# Interface edits in a minibinder against a clan AA aspartic protease

The target was a clan AA aspartic protease of the AF_0612 family, from an unclassified Picosynechococcus.

Target sequence: MMHGLVNINYEAMLRLVIETDQQRQSIDAIINTTFKGYLGLPKHMIAMLDLPSLPQDSEEETTETFYRATVIWGNETRSIPITVVSGEPVVGMSLLQGYSLQIQVTQHGLVTVNQIR

Starting binder sequence: SGWDVELEFDKGVEIESWMFLKEEGKGIIALLIVVDEDSIKKYLKGVTVKIKVTAPDGTVYNFETTLPLENDDPDPAVNRGILDLKNNTVEIL

Co-folded model of the target and the binder:
């Protein structure tokens, strides 16, 4: 189970912890149900965290550079692909897959993320 | 946000998840508190939590409050609070 808060702009926020070899950094991310990826981060945060740019585990060669991050998600640690975004950090539907999302849409309202049984 | 939060709890208490949002003059915190089964009777009147908030300029704010084991929210294990930075007070939501 994970929890967050609705901010003053009525955005559902989650706190995520990104774990690297050198540091553990928490970030606040907006839940965006129209974003299909896992986690979107702006370029300056990718650089600040020194996230690795590795090819995905794929049999096909790609010319596109992919970033990855290790995140603490509930009781588990997950290695996920990172999408570069121009705004604030965003949590997408791929990271929420298998979870029920509840949002009390009011200022300071509770955001609840529960695993579906 | 550049705001840092450190949490200290009584023995036998864990925080499974938490969030802090900074607003003008205050912080909003959500805490999921888990008390081990052997400690429940010790904390029937609540769990003491110490909250240290550090501003980007290095200013430190310390809060101490007692949180109930259950509340009237749809998720009774989660406690929400307002940390008033000007008056150094805690309001449990």
């Amino acid at each position: 189970m994970m929890h967050g808060l609705v901010n003053i702009n009525y955005e559902a926020m989650l706190r995520l912890v990104i774990e690297t070899d050198q540091q553990r950094q928490s970030i606040d991310a907006i839940i965006n149900t129209t974003f299909k990826g896992y986690l979107g981060l702006p370029k300056h945060m990718i650089a600040m965290l020194d996230l690795p740019s590795l090819p995905q585990d794929s049999e096909e060669e790609t010319t596109e550079t992919f970033y990855r991050a290790t995140v603490i998600w509930g009781n588990e640690t997950r290695s996920i692909p990172i999408t570069v975004v121009s705004g604030e950090p965003v949590v997408g539907m791929s990271l929420l897959q298998g979870y029920s999302l509840q949002i009390q849409v009011t200022q300071h309202g509770l955001v609840t993320v529960n695993q579906i049984r | 946000s550049g705001w840092d939060v450190e949490l200290e709890f009584d023995k036998g208490v864990e925080i499974e998840s938490w969030m802090f949002l900074k607003e003008e003059g205050k912080g909003i915190i959500a805490l999921l508190i888990v008390v081990d089964e052997d400690s429940i009777k010790k904390y029937l009147k609540g769990v003491t939590v110490k909250i240290k908030v550090t501003a980007p300029d290095g200013t430190v704010y310390n809060f101490e409050t007692t949180l109930p084991l259950e509340n009237d929210d749809p998720d009774p294990a989660v406690n929400r609070g307002i940390l008033d930075l000007k008056n150094n007070t805690v309001e449990i939501l």

All structures and binding outcomes described here were computed, and none was tested by experiment.

## The binder's periphery and second strand

The first step, Lys41Asp/Pro76Asp, altered a helix residue and a loop residue of the binder, neither in regular contact with the target. The pair was predicted to be tolerated, with affinity about unchanged. Neither aspartate engaged the target, which probably explains why the added negative charge mattered so little. The starting design remained the parent sequence, the best design so far and the basis for further edits.

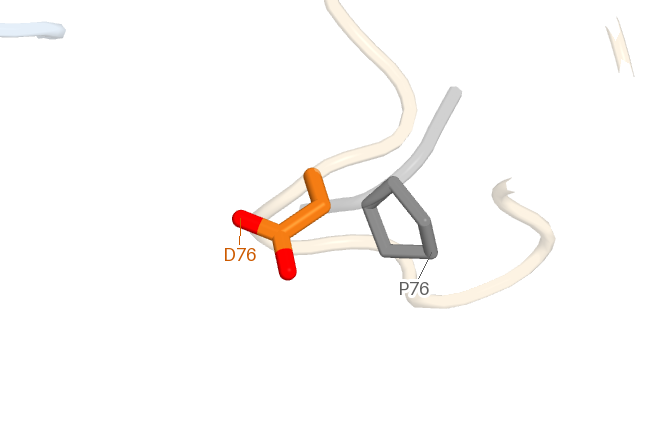
Pro76Asp, with the old side chain gray and the new one orange; target residues, blue in the close-ups, are too distant to appear here. Dashes in these pictures mark polar contacts in a single prediction; a bond that most other predictions lack is treated as absent in the text.

Met19Ile/Glu23Arg changed the binder's second strand. Met19 had rested against target Gly4, Leu5, Met13, Leu14, Arg15 and Asp28, while Glu23 lay against target His108 and hydrogen-bonded to it. Predicted affinity fell sharply, and the variant could not be placed reliably on the target. A branched isoleucine may have fitted poorly where flexible methionine had reached, or arginine may have been a poor partner for the histidine; the two effects could not be separated.

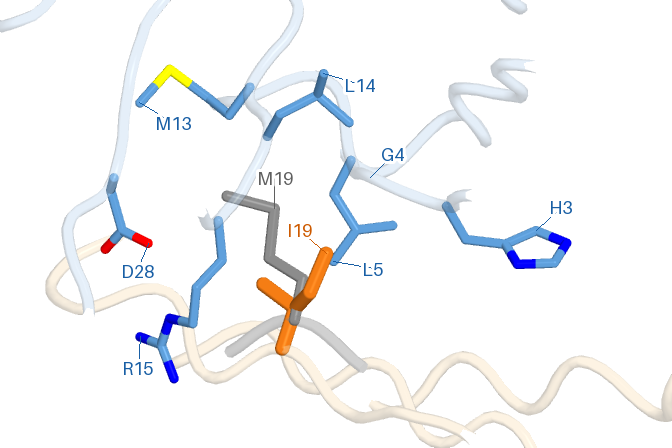
Met19Ile among target residues including Gly4, Leu5, Met13, Leu14 and Arg15.

In Glu16Phe/Leu21Ile, the glutamate had no lasting target partner, whereas the leucine touched target Leu5, Asn7 and Met13. This variant was predicted to bind worse. Ile21 kept the same neighbors and Phe16 found none, so the contacts did not explain the loss.

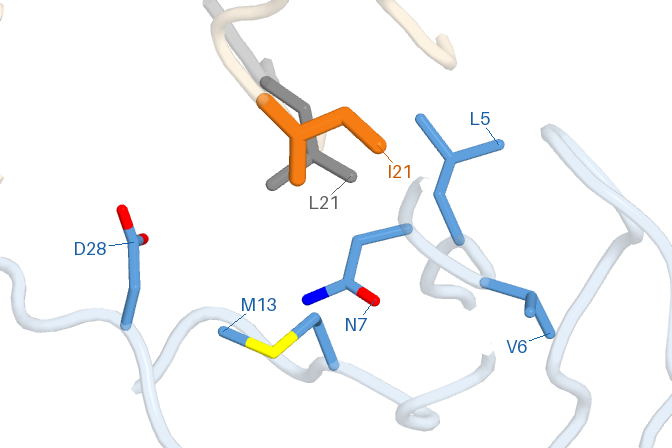
Leu21Ile beside target Leu5, Val6, Asn7, Met13 and Asp28.

## Around target His3 and His108

Glu23Met/Asp75Arg replaced two acidic binder residues. Glu23 had hydrogen-bonded to target His108, and Asp75 to target His3 while also touching target Met1. The combination was computed to be unfavorable. Met23 lay against target Ile8 and His108 without a hydrogen bond, and Arg75 made no sustained contact. Nonpolar packing apparently did not make up for the lost pairings between carboxylates and histidines.

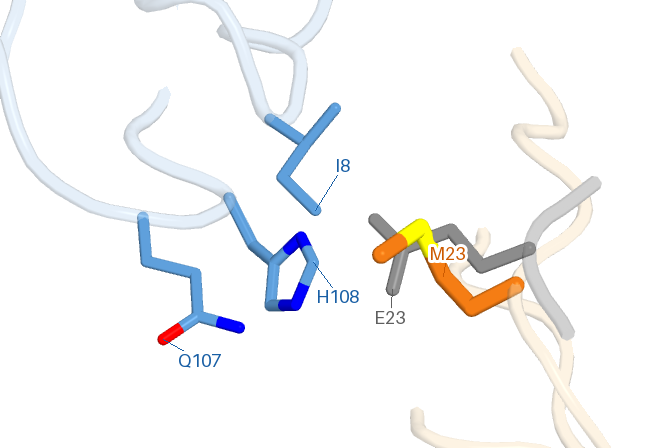
Glu23Met near target Ile8, Gln107 and His108.

The next step was Leu32Gln/Arg80Trp. Leu32, on the binder's third strand, had touched target Met1 and His3. Arg80, on the sixth, had stretched across target Leu5 and Leu110 and hydrogen-bonded to the backbone of target His108. The edits were predicted to be severely damaging, and no dependable binding arrangement emerged. Glutamine brought polarity to a packing position and tryptophan put a rigid ring in place of a flexible chain, either of which might have disrupted the fit.

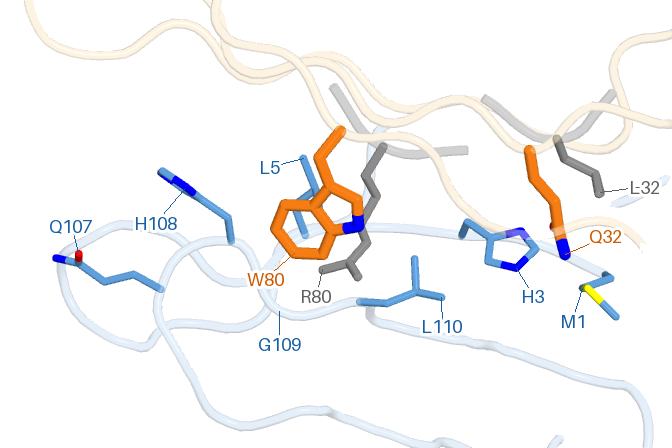
Leu32Gln/Arg80Trp with target residues including Met1, His3, Leu5, His108 and Leu110.

## The Arg15 edge and the binder's sixth strand

Phe20Trp enlarged a second-strand residue that had only grazed target Asp28. Predicted affinity was lower. Trp20 made a glancing contact with target Arg15, and binder Met19 lost its packing against target Asp28. The larger ring may have unsettled its neighbor while adding little of its own.

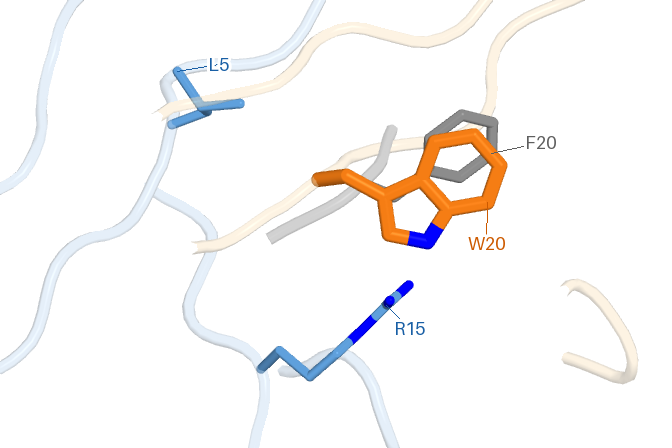
Phe20Trp with target Leu5 and Arg15.

Asn79Phe changed a sixth-strand residue with no persistent target contact. The edit was predicted to be advantageous and entered the parent sequence. Phe79 did not engage the target either, and the hydrogen bond from binder Ser17 to target His3 disappeared, so the contacts offered no explanation. Phenylalanine generally suits β-strands better than asparagine does, and it may have steadied the strand carrying binder Val78 and Arg80.

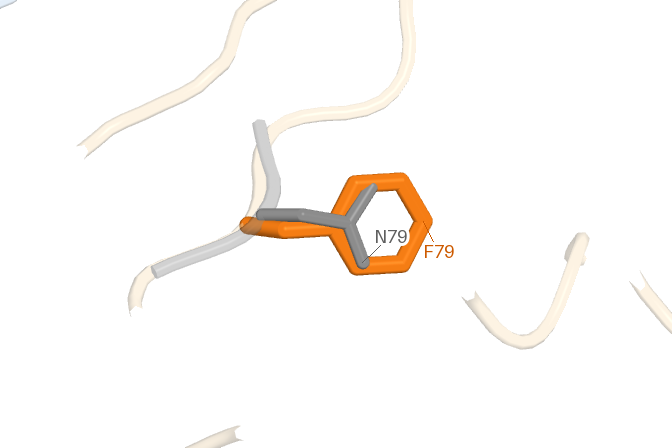
Asn79Phe, with no target residue near enough to be drawn.

On this new parent sequence, Trp18Val/Phe20Trp exchanged a tryptophan that lay against target Arg15 and a phenylalanine that brushed target Asp28. Predicted affinity fell. Trp20 packed against target Arg15 and formed a backbone hydrogen bond to it, but Val18 had no regular partner and binder Met19 drew away from target Asp28. Moving the tryptophan along the strand seemed to cost more than it returned in this setting.

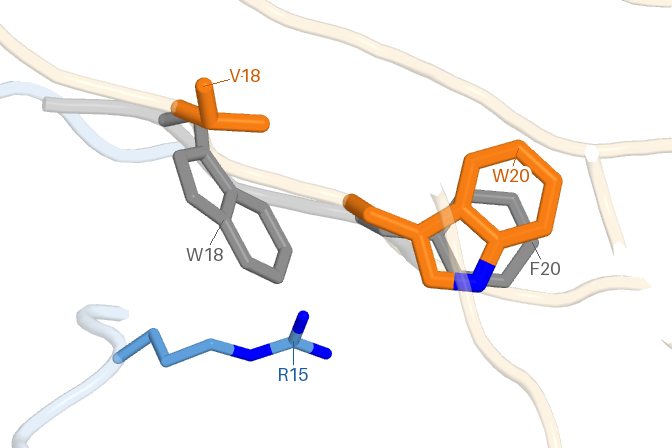
Trp18Val/Phe20Trp beside target Arg15.

Phe20Trp was then tried alone in the presence of Phe79, again replacing the ring that skimmed target Asp28. It was computed to be unfavorable. Trp20 met target Arg15 and Asp28 only lightly, while binder Met19 lost contact with target Leu5. As before, the extra bulk appeared to disturb the adjacent methionine.

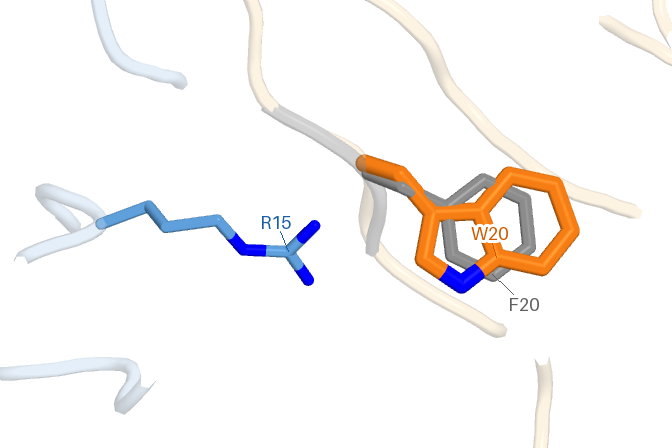
Phe20Trp next to target Arg15.

## The surface around target Leu5

Leu21His/Ile29Leu replaced the binder leucine seated on target Leu5, Asn7 and Met13, along with a third-strand isoleucine in faint contact with target Leu5. The variant was predicted to bind worse. The binder adopted a different placement, in which His21 touched target Ile8 and Leu29 had no steady partner. A polar ring plausibly suited the largely nonpolar patch less well than leucine, although the edit at position 29 may have contributed.

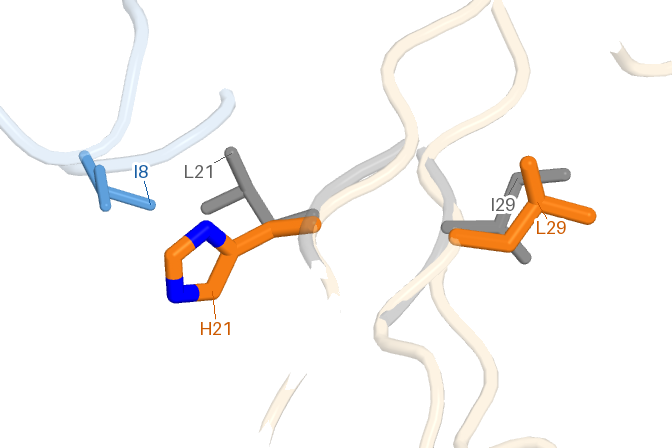
Leu21His/Ile29Leu with target Ile8, the old binder superimposed on the new placement.

Arg80Thr shortened the side chain that spanned target Leu5 and Leu110 and bonded to the backbone of target His108. This edit was predicted to be damaging. Thr80 only just reached those residues, and the hydrogen bond was gone. Arginine probably served through both its long aliphatic stem, which covered the leucines, and its polar tip.

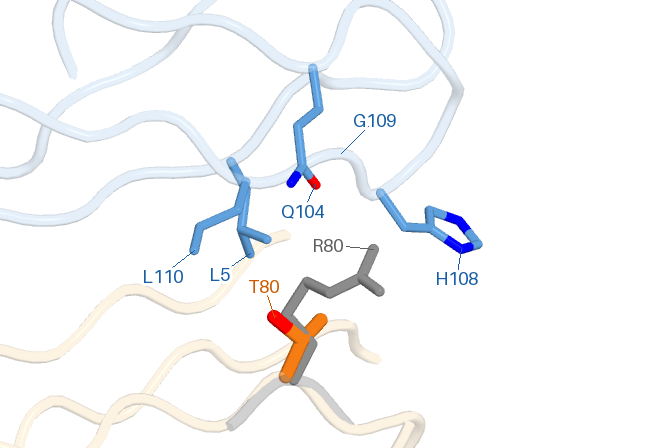
Arg80Thr with target Leu5, Gln104, His108, Gly109 and Leu110.

Before the Ile28Leu/Ile82Gln step, binder Ile28 rested on target Leu5 and His108, and binder Ile82 brushed the same histidine. Predicted affinity was lower after the edits. Leu28 and Gln82 reproduced the earlier contacts, leaving the cause unclear, though giving up two strand-favoring isoleucines may have loosened the binder's sheet.

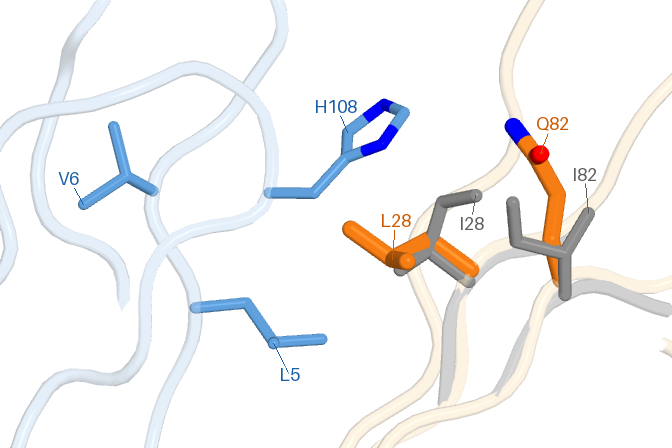
Ile28Leu/Ile82Gln near target Leu5, Val6 and His108.

Leu21Ser changed only the residue that packed against target Leu5, Asn7 and Met13. The variant was predicted to bind far worse, and its position on the target became uncertain. Small, polar serine presumably could not cover the patch that leucine had buried, which marked binder position 21 as a likely anchor.

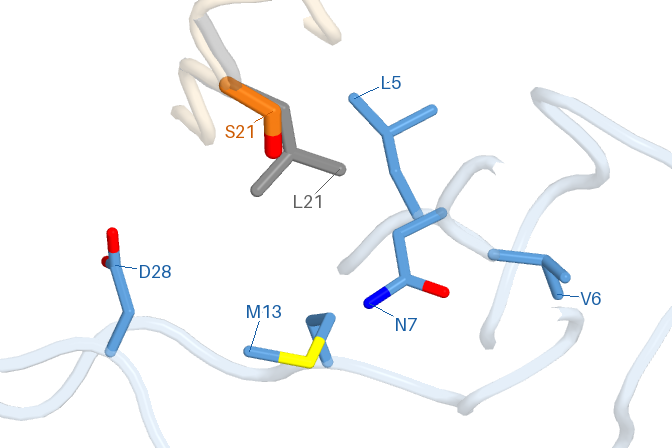
Leu21Ser, overlaid on the earlier design's placement, with target Leu5, Val6, Asn7, Met13 and Asp28.

## The flanks at target Ile8 and Arg15

Phe20Trp/Lys26Glu altered two marginal contacts, those of Phe20 with target Asp28 and of the loop residue Lys26 with target His108. Predicted affinity rose, and both edits joined Phe79 in the parent sequence. Trp20 formed a backbone hydrogen bond to target Arg15, and Glu26 lay against target Ile8. Binder Glu23 gained packing with target Asn7 and a hydrogen bond to the backbone of target Ile8, while binder Ala30 reached target His108. In exchange, binder Trp18 loosened from target Arg15, and binder Met19 from target Leu5 and Leu14. Since Phe20Trp alone had been unfavorable on the same parent sequence, Lys26Glu appeared to make the difference, perhaps by settling the loop near target Ile8. Whether it needed Trp20 was not tested.

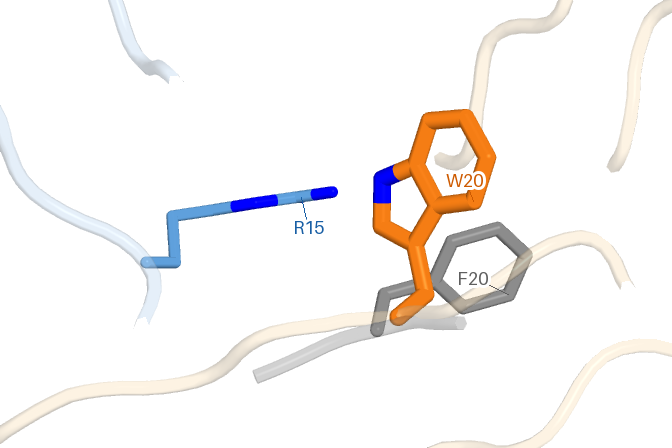
Phe20Trp shown with target Arg15.

Leu21Tyr/Glu23Asp followed. Leu21 still sat on target Leu5, Asn7 and Met13, while Glu23 touched target Asn7 and Ile8 and hydrogen-bonded to the target's Ile8 backbone and His108. The pair was computed to be unfavorable. Tyr21 kept the leucine's neighbors and added hydrogen bonds to the target's Val6 backbone and His108, and binder Met19 regained target Leu5. Asp23, however, retained only its packing with target Ile8. Aspartate may have been too short to make the glutamate's bonds, or tyrosine may have crowded the site.

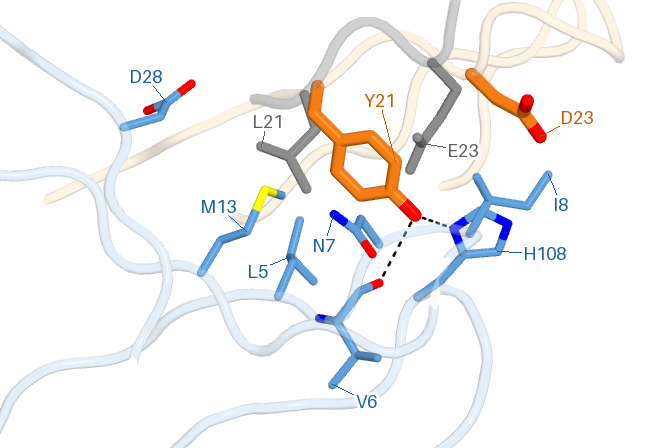
Leu21Tyr/Glu23Asp among target residues including Leu5, Val6, Asn7, Ile8, Met13 and His108.

Trp18Val/Ile28Thr replaced binder residues that by then made only light contact, Trp18 with target Arg15 and Ile28 with target His108. The variant was predicted to bind better and became the parent sequence. Val18 grazed target Arg15, and Thr28 had no lasting contact. Elsewhere, binder Met19 recovered target Leu14, and binder Glu23 and Leu93 packed against target His108. Glu23 gave up target Asn7 and its bond to the target's Ile8 backbone, and binder Ala30 left target His108. The smaller, strand-favoring side chains may have let their neighbors settle, but neither edit could be credited alone. Val18 with Trp20 had earlier been unfavorable without Glu26 and Thr28, which suggested that context mattered.

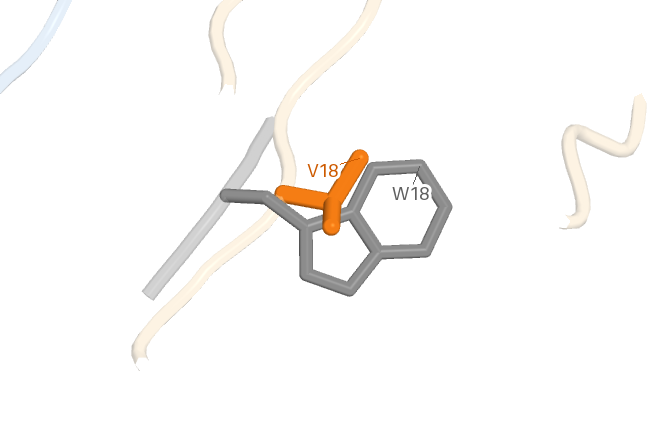
Trp18Val, with no target residue within drawing distance.

## The target's N-terminal strand

Leu32Ser changed a third-strand leucine that now covered target His3, Gly4 and Leu5. Predicted affinity fell steeply, and the edit was not kept. Ser32 scarcely reached target His3, binder Val34 lost that histidine, and binder Glu23 lost both its bond and its packing with target His108. Contacts returned between binder Ser17, Met19 and Glu23 and target His3, Leu5 and Asn7, respectively, but did not compensate. Removing the leucine probably left a gap whose effects spread across the interface.

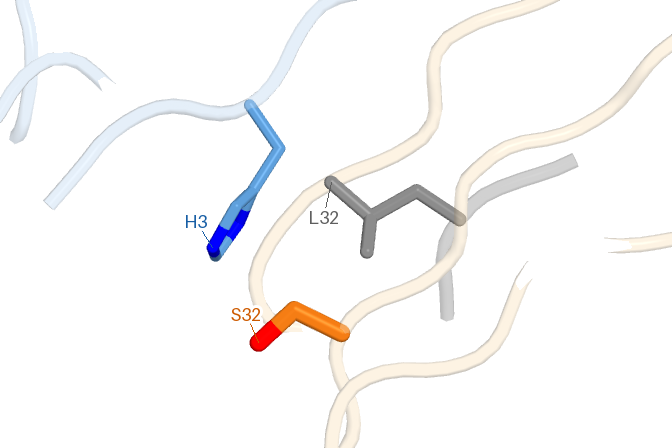
Leu32Ser with target His3, the old binder superimposed on the new placement.

## The interface as a whole

The best design carried Trp18Val/Phe20Trp/Lys26Glu/Ile28Thr/Asn79Phe. It was predicted to bind far better than the starting design, and its interface was modelled with confidence.

Final binder sequence: SGWDVELEFDKGVEIESVMWLKEEGEGTIALLIVVDEDSIKKYLKGVTVKIKVTAPDGTVYNFETTLPLENDDPDPAVFRGILDLKNNTVEIL

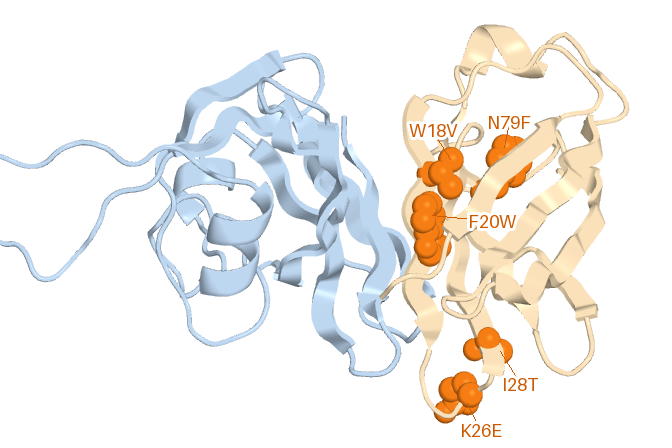
The final complex, with the target pale blue, the binder pale orange and side chains that differ from the start as orange spheres.

The predictions favored keeping the binder's nonpolar center: Leu21 against target Leu5, Asn7 and Met13, Leu32 against target His3, Gly4 and Leu5, and Met19 against target Gly4 and Met13 to Arg15. Around it they favored hydrogen-bonding side chains of suitable reach, with Glu23 at target His108, Asp75 at target His3, and Arg80 crossing target Leu5 and Leu110 to the His108 backbone. Binder Val34 and Val78 added nonpolar cover at target His3, as Ile82 and Leu93 did at target His108. Single edits supported the roles of Leu21, Leu32 and Arg80, whereas Met19, Glu23 and Asp75 were changed only in pairs.

The predicted gains came from outside that center: phenylalanine at binder position 79, glutamate at 26 together with tryptophan at 20 beside target Arg15, and then smaller branched residues at 18 and 28. The predictions argued against serine at 21 or 32, a short side chain at 80, paired edits that removed Glu23, and tryptophan at 20 without the accompanying glutamate at 26.